Mutating a minibinder against ribosomal silencing factor RsfS

The surface that this minibinder covered on RsfS, a ribosomal silencing factor from Peptostreptococcaceae, was built from several strands, a neighbouring helical stretch and the loops around them. Aromatic and aliphatic side chains filled its middle, with serines and acidic residues toward the edges. The 94-residue binder laid its second helix across this patch, while its first helix met one side.

Target sequence: MQTREKLKAIYKVLDEKLAKDIKVLNIEKISSVADYFVIASGSSLRQVTALEDAVNDELAKYGENPRSVEGKVSATWILMDYGDIVVNIFEPDVRQTYNLERLWVDAKVEDMETVQA

Starting binder sequence: MSESKLRAFRRLYELAKLYDSPEIRPEDRRAIQFNIRALIDYVIRRLEKSEDPRDRKAYERIVELERELDSGDNKKEVIKKLIEFLEAVFEAEQ

Co-folded model of the target and the binder:
């Protein structure tokens, strides 16, 4: 699956499952660890878990599985490493505490609304 | 050292200090380490083309720490070495 197609699928699933404040950061030119960071919030620990499950299930349809998943047990910050895309799903207070967006302020913010099929 | 490079070092330092903090939630350690690793690469990219001798020395040290972090079981000790290095960089810039 192409990176941009993966990104679209992740964004669509998060949006359909009512994730809050979905941000897509292009870090391709500023770090070799990944091409994109996706950051989203769930309104509860159950929603954070449901969002992780939904992303996992959607990408699994295409044979895409994460290299690792961190934080799933507590579900306050789940990190899913797909290699080219890293998905971060937060409970809102934890998102504010770590403020990942500030760490990566030099990254380009992708406009997912302009992406057409 | 340019302001852009100094900001990158400060962001890396802030996250490394958080990792080493006794107030860190243990369940967040791996996710924080992932972001430290990504910021190390960001810093490396800002240093690798510089001809400034101080930048060359910093580059060599950061690359060494990156290798230790990637291969070692003692990640907490490597993060402490990173903090000490960054503090020395900030001290030299005062």
């Amino acid at each position: 699956m192409q990176t941009r197609e993966k990104l679209k699928a992740i964004y669509k699933v998060l949006d359909e499952k009512l994730a809050k404040d979905i941000k897509v950061l292009n870090i391709e030119k500023i770090s070799s660890v990944a091409d994109y960071f996706v950051i989203a919030s769930g309104s509860s620990l159950r929603q954070v878990t449901a969002l992780e499950d939904a992303v996992n299930d959607e990408l699994a349809k295409y044979g895409e599985n994460p290299r690792s998943v961190e934080g799933k047990v507590s579900a306050t910050w789940i990190l899913m490493d797909y290699g080219d895309i890293v998905v971060n799903i937060f409970e809102p207070d934890v998102r504010q505490t770590y403020n990942l967006e500030r760490l990566w302020v030099d990254a380009k913010v992708e406009d997912m609304e302009t992406v057409q099929a | 050292m340019s302001e852009s490079k100094l900001r990158a070092f400060r962001r890396l330092y802030e996250l490394a200090k958080l990792y080493d903090s006794p107030e860190i939630r243990p369940e967040d350690r791996r996710a924080i380490q992932f972001n430290i690793r990504a910021l190390i690469d960001y810093v490396i990219r800002r240093l690798e083309k510089s001809e400034d001798p101080r930048d060359r020395k910093a580059y060599e040290r950061i690359v060494e720490l990156e290798r230790e972090l990637d291969s070692g079981d003692n990640k907490k000790e490597v993060i402490k070495k990173l903090i000490e290095f960054l503090e020395a960089v900030f001290e030299a810039e005062q």

All structures here were predicted, and every effect on binding was a computational judgement of the modelled interface, not a measurement. Each mutant was made from, and compared with, the working design, meaning the best one so far.

1. R30M was predicted to be tolerated, with affinity about unchanged, and was not kept. In the binder's second helix, R30 had formed a salt bridge with target E70. Methionine still lay against E70 but had no charge to pair with it, which suggested that this bridge contributed little.

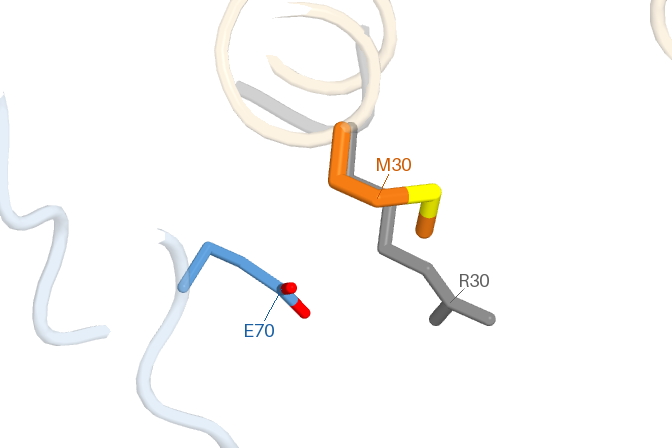
R30M beside target E70, with the old side chain in gray, the new one in orange and target residues in blue. Dashes in these pictures mark polar contacts in a single prediction; the text counts only contacts that most of the models share.

2. R30Y/F34M lowered computed binding. Tyrosine stayed against target E70 without the salt bridge. Binder F34, also in the second helix, had nestled among target V33, F37, L79, D81 and V86, whereas methionine reached only L79. Losing the broad ring from this mostly hydrophobic site was a plausible cause, although neither mutation was tested alone.

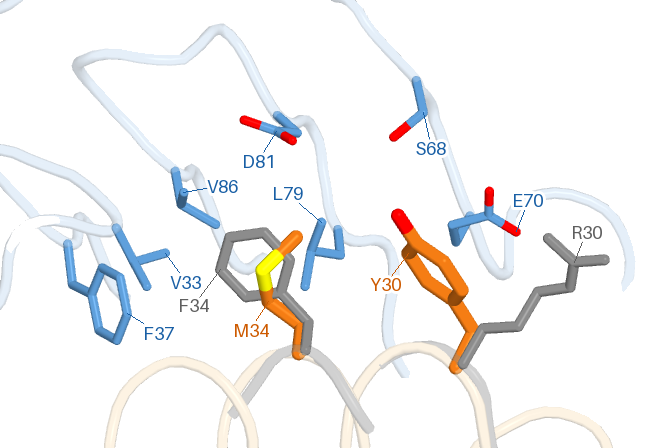
R30Y/F34M with target V33, F37, E70, L79, D81 and V86.

3. R11M/R30M underperformed in silico. From the binder's first helix, R11 had rested on target L103 and paired its charge with D106. Methionine kept L103 and added W104, but gave up the salt bridge. Since R30M alone had made little difference, the decline probably came from position 11.

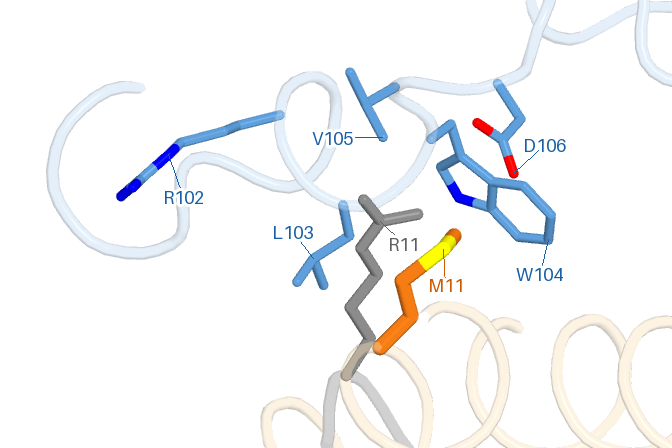
R11M with target L103, W104 and D106.

4. With R11F, predicted affinity was lower. The ring covered target L103 but could not pair with D106. Binder R46 took up a salt bridge to that aspartate, apparently without making good the loss. Hydrophobic contact seemed to be only part of what position 11 needed to supply.

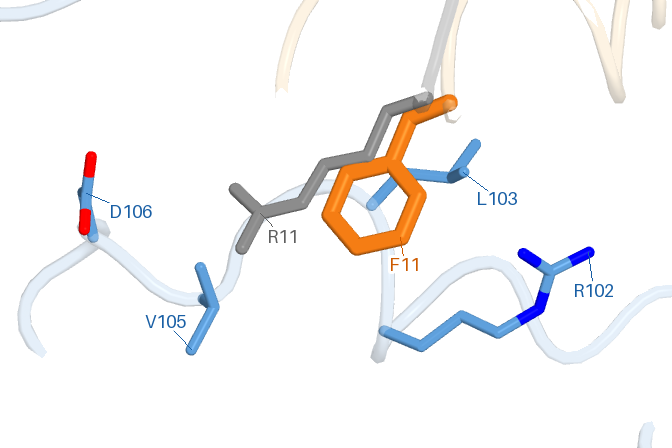
R11F with target R102, L103 and D106.

5. A31I/L39Q was expected to reduce affinity. Both positions lay in the binder's second helix. A31 had sat against target W77 and L79, and the larger isoleucine also reached E70, while binder D28 lost W77 and binder I32 lost Y98. L39 had leaned on target W104, which glutamine only grazed. Crowding at 31, poorer hydrophobic contact at 39, or both could have been responsible.

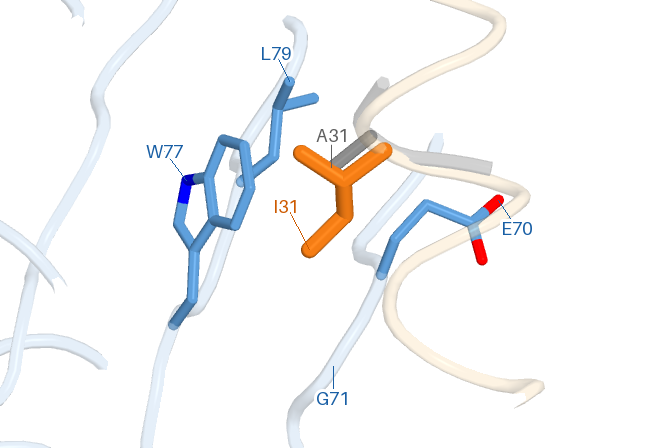
A31I with target E70, W77 and L79.

6. Computed binding went down with F34R. Arginine formed a salt bridge with target D81 and a hydrogen bond to the backbone of V33, but the side-chain packing against V33, F37 and V86 disappeared. The new polar bonds apparently did not repay the loss of an aromatic ring among nonpolar neighbours.

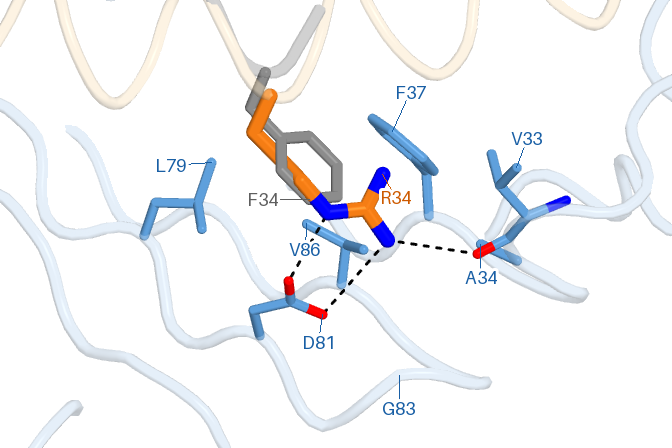
F34R with target V33, F37, L79, D81 and V86.

7. A31V was predicted to be damaging. Valine retained target W77 and L79 and added E70, yet binder D28, a helical turn away, lost its contacts with W77 and Y98, including the hydrogen bond to Y98. This single mutation suggested that even modest extra bulk at 31 kept the neighbouring part of the helix from settling onto the target.

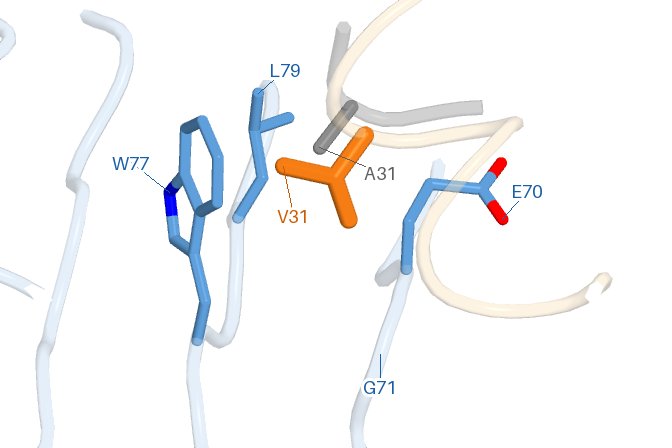
A31V with target E70, W77 and L79.

8. Predicted affinity fell for E27K/R45L. Near the start of the binder's second helix, lysine touched target S74 as glutamate had. Farther along, R45 had hydrogen-bonded to the backbone of target E28 and lain over S31 and S32, while leucine met only target I30. Leucine may have been a poor match for this polar loop, but the charge reversal at 27 could also have mattered.

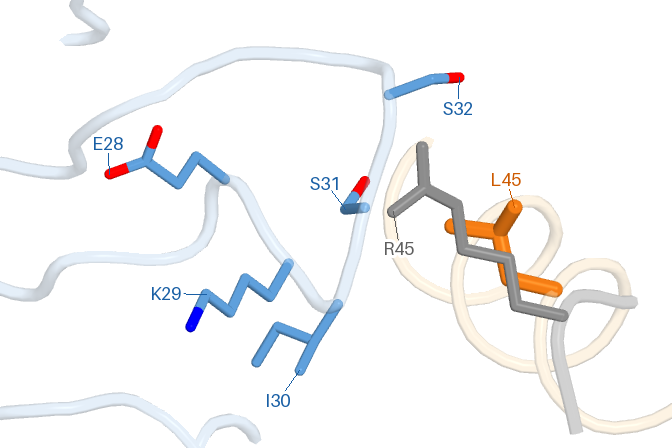
R45L with the target loop from E28 to S32.

9. R30L/D41N left computed binding essentially level, so the starting sequence remained the working design. Leucine touched target E70 without a salt bridge, much as methionine had. At binder position 41, asparagine preserved the aspartate's hydrogen bonding to target S32 and extended it to S31. These serines appeared to accept a neutral partner as readily as a charged one.

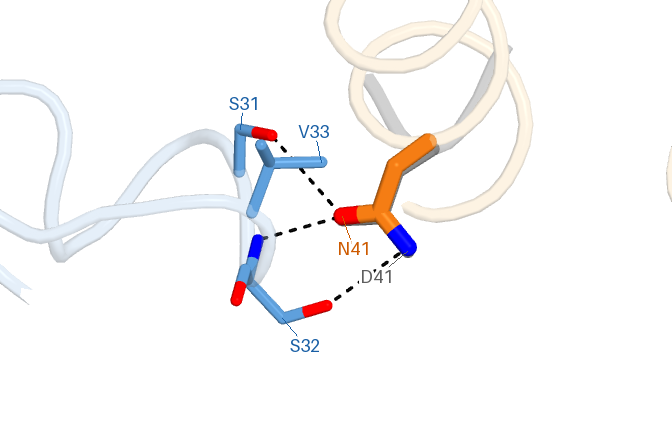
D41N with target S31, S32 and V33.

10. L18H/E27D outperformed the starting sequence in silico and became the working design. In the binder's first helix, histidine took over leucine's contact with target Y98. At 27, glutamate had merely touched target S74, whereas the shorter aspartate hydrogen-bonded to its side chain and backbone and also met G71. This closer fit to the loop was the more visible change, but the gain could not be assigned to either mutation alone.

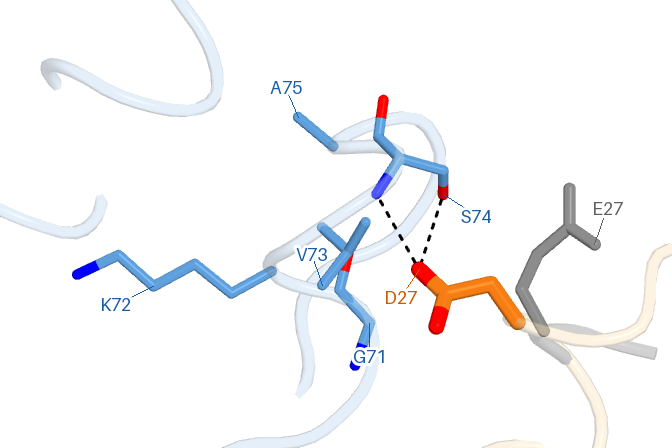
E27D with the target loop from G71 to A75, including S74.

11. R30A/A31L was expected to reduce affinity sharply. Alanine at 30 still touched target E70, without the salt bridge. Leucine at 31 spread over target E70, W77, I78 and L79, while binder D28 lost its packing on W77 and Y98 and binder F34 drew away from V33. This resembled the disturbance from valine and isoleucine and again suggested crowding, though R30A may have added to the cost.

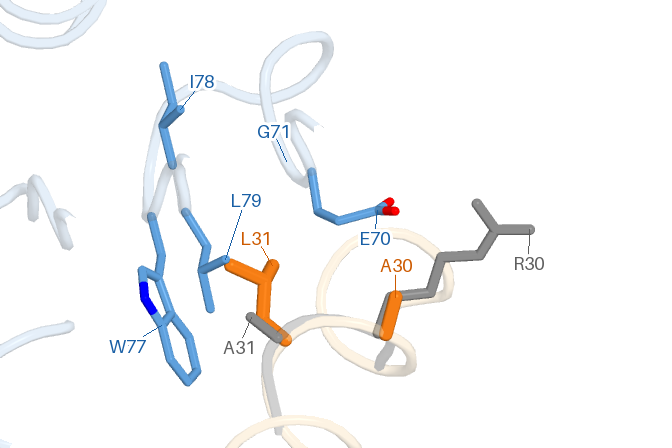
R30A/A31L with target E70, W77, I78 and L79.

12. Computed binding dropped steeply with R11T/L39V. Threonine only brushed target Y98 and L103 and made no bridge to D106, while valine at 39 traded target W104 for L103. More distant contacts shifted too, with binder D28 no longer resting on W77 or Y98. Shortening both side chains together may have left the binder poorly seated.

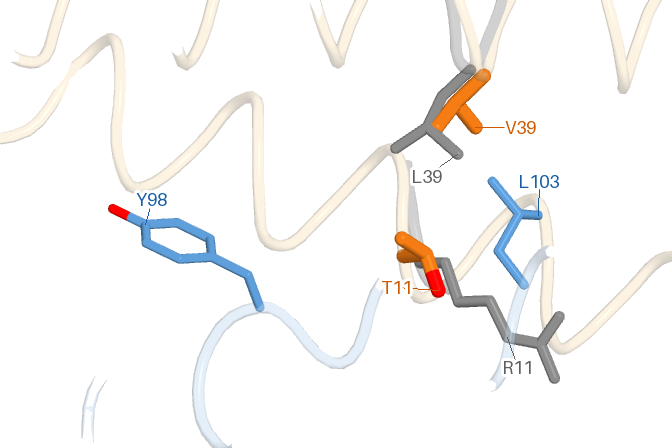
R11T/L39V with target Y98 and L103, the old binder overlaid on the new pose.

13. L39N underperformed the working design in silico. Asparagine still contacted target W104. Elsewhere, binder R11 gained a hydrogen bond to the backbone of L103, and binder D41 lost one to target S31. These small shifts did not clearly explain the result, though a polar amide was probably a poorer partner than leucine for the tryptophan ring.

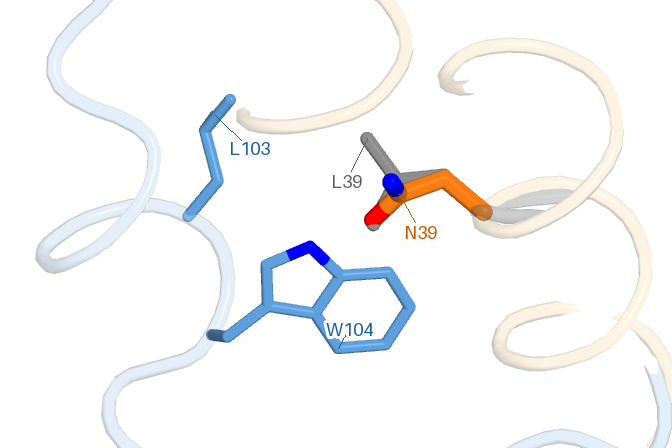
L39N with target L103 and W104.

14. N35H was predicted to be advantageous and joined L18H/E27D in the working design. From the middle of the binder's second helix, asparagine had only skimmed target F37, W77, L79, N88, L100 and W104. Histidine pressed against F37, W77 and L100 and hydrogen-bonded to N88 and W104, although binder F34 lost touch with D81. Its ring seemed to fill the available space while satisfying the polar groups there.

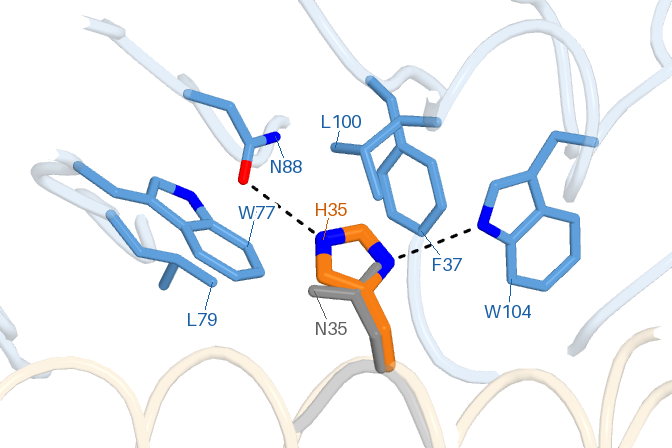
N35H with target F37, W77, L79, N88, L100 and W104.

15. For R11I, predicted affinity was much lower. Isoleucine kept the contact with target L103 but not the bridge to D106, which paired with binder R7 instead. Binder D41 also lost its hydrogen bond to target S31. As with R11F, a substitute arginine elsewhere did not appear to replace the one at 11.

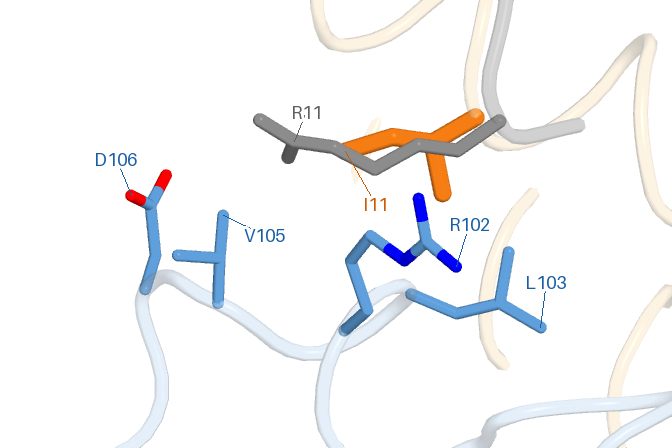
R11I with target R102, L103 and D106.

16. H35F was predicted to be severely damaging. Phenylalanine contacted target F37, W77, L79, N88, L100 and W104, but could not form histidine's hydrogen bonds to N88 and W104. The bridge from binder R11 to D106 also disappeared. The site therefore seemed to need polar atoms as well as a ring, and the larger ring may also have fitted less comfortably.

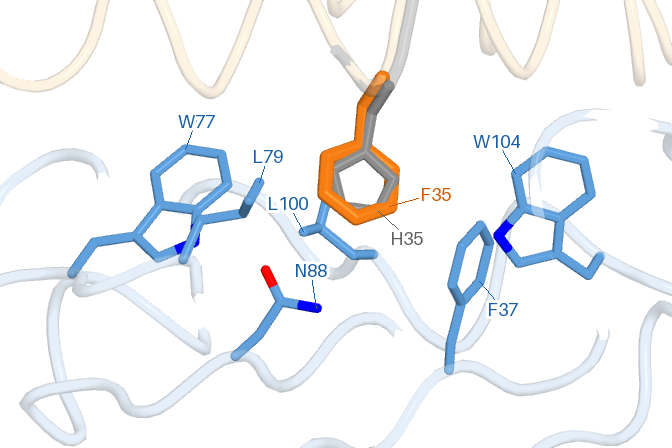
H35F with target F37, W77, L79, N88, L100 and W104.

17. F34A/Y42V sent computed binding far down. Alanine gave up the ring's contacts with target V33, F37 and V86 and scarcely reached L79. Binder Y42, later in the second helix, had lain against target I30, W104 and D106 and hydrogen-bonded to D106, whereas valine touched only S31 and W104. Binder R11 lost its salt bridge too. Removing both rings probably left gaps, but their separate costs were unknown.

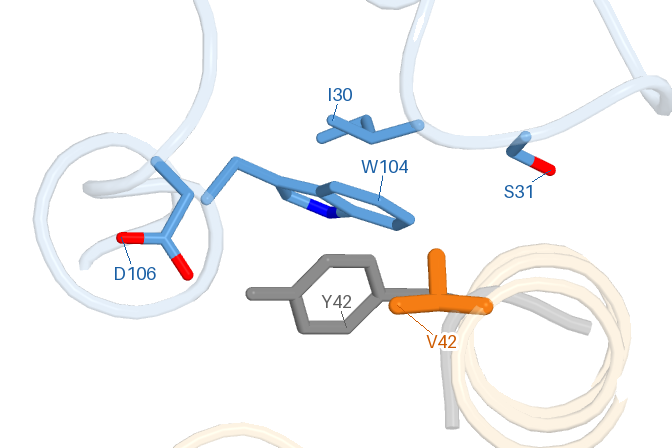
Y42V with target I30, S31, W104 and D106.

18. R11L was expected to reduce affinity and was not kept. Leucine lay on target L103, and binder R7 again took over the salt bridge to D106. Every replacement at 11 had removed that position's bridge and fared worse, consistent with a need for arginine's reach and charge. The contacts did not show why leucine cost less than isoleucine.

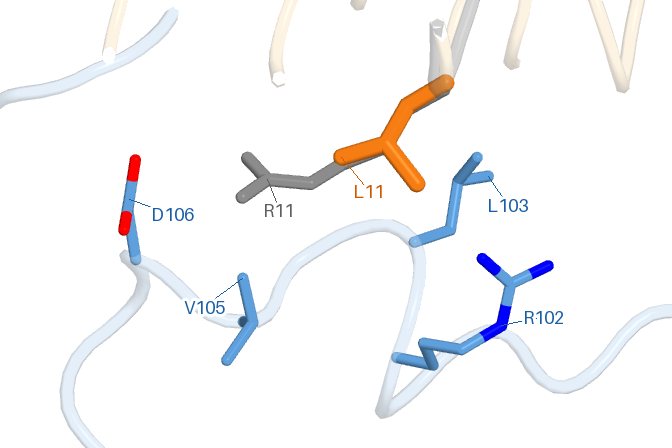
R11L with target R102, L103 and D106.

The best design overall was mutant 14, carrying L18H/E27D/N35H. It far outperformed the starting binder in silico, and its interface was predicted with confidence.

Final binder sequence: MSESKLRAFRRLYELAKHYDSPEIRPDDRRAIQFHIRALIDYVIRRLEKSEDPRDRKAYERIVELERELDSGDNKKEVIKKLIEFLEAVFEAEQ

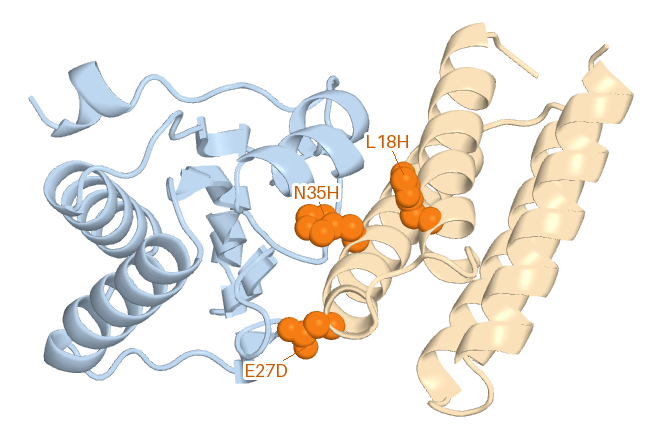
The final complex, with the target in pale blue, the binder in pale orange and the side chains changed by L18H/E27D/N35H as orange spheres.

The predictions favored a binder whose second helix fitted closely into the target's aromatic centre. That meant a small alanine at binder position 31 against target W77 and L79, phenylalanine at 34 among target V33, F37, L79 and V86, and leucine at 39 against W104. At binder position 35 they favored histidine, which could both fill space and hydrogen-bond to target N88 and W104.

Around the edge, they favored binder R11 spanning target L103 and D106, and binder D27 at the S74 loop together with H18 against target Y98. Binder Y42 and R45 were retained, though each was changed only alongside another mutation. Binder position 30 tolerated long uncharged side chains, and 41 appeared to accept either aspartate or asparagine beside the target's serines. The predictions argued against extra bulk at 31, loss of the ring at 34, a purely hydrophobic ring at 35, polar or shorter residues at 39, and uncharged replacements at 11.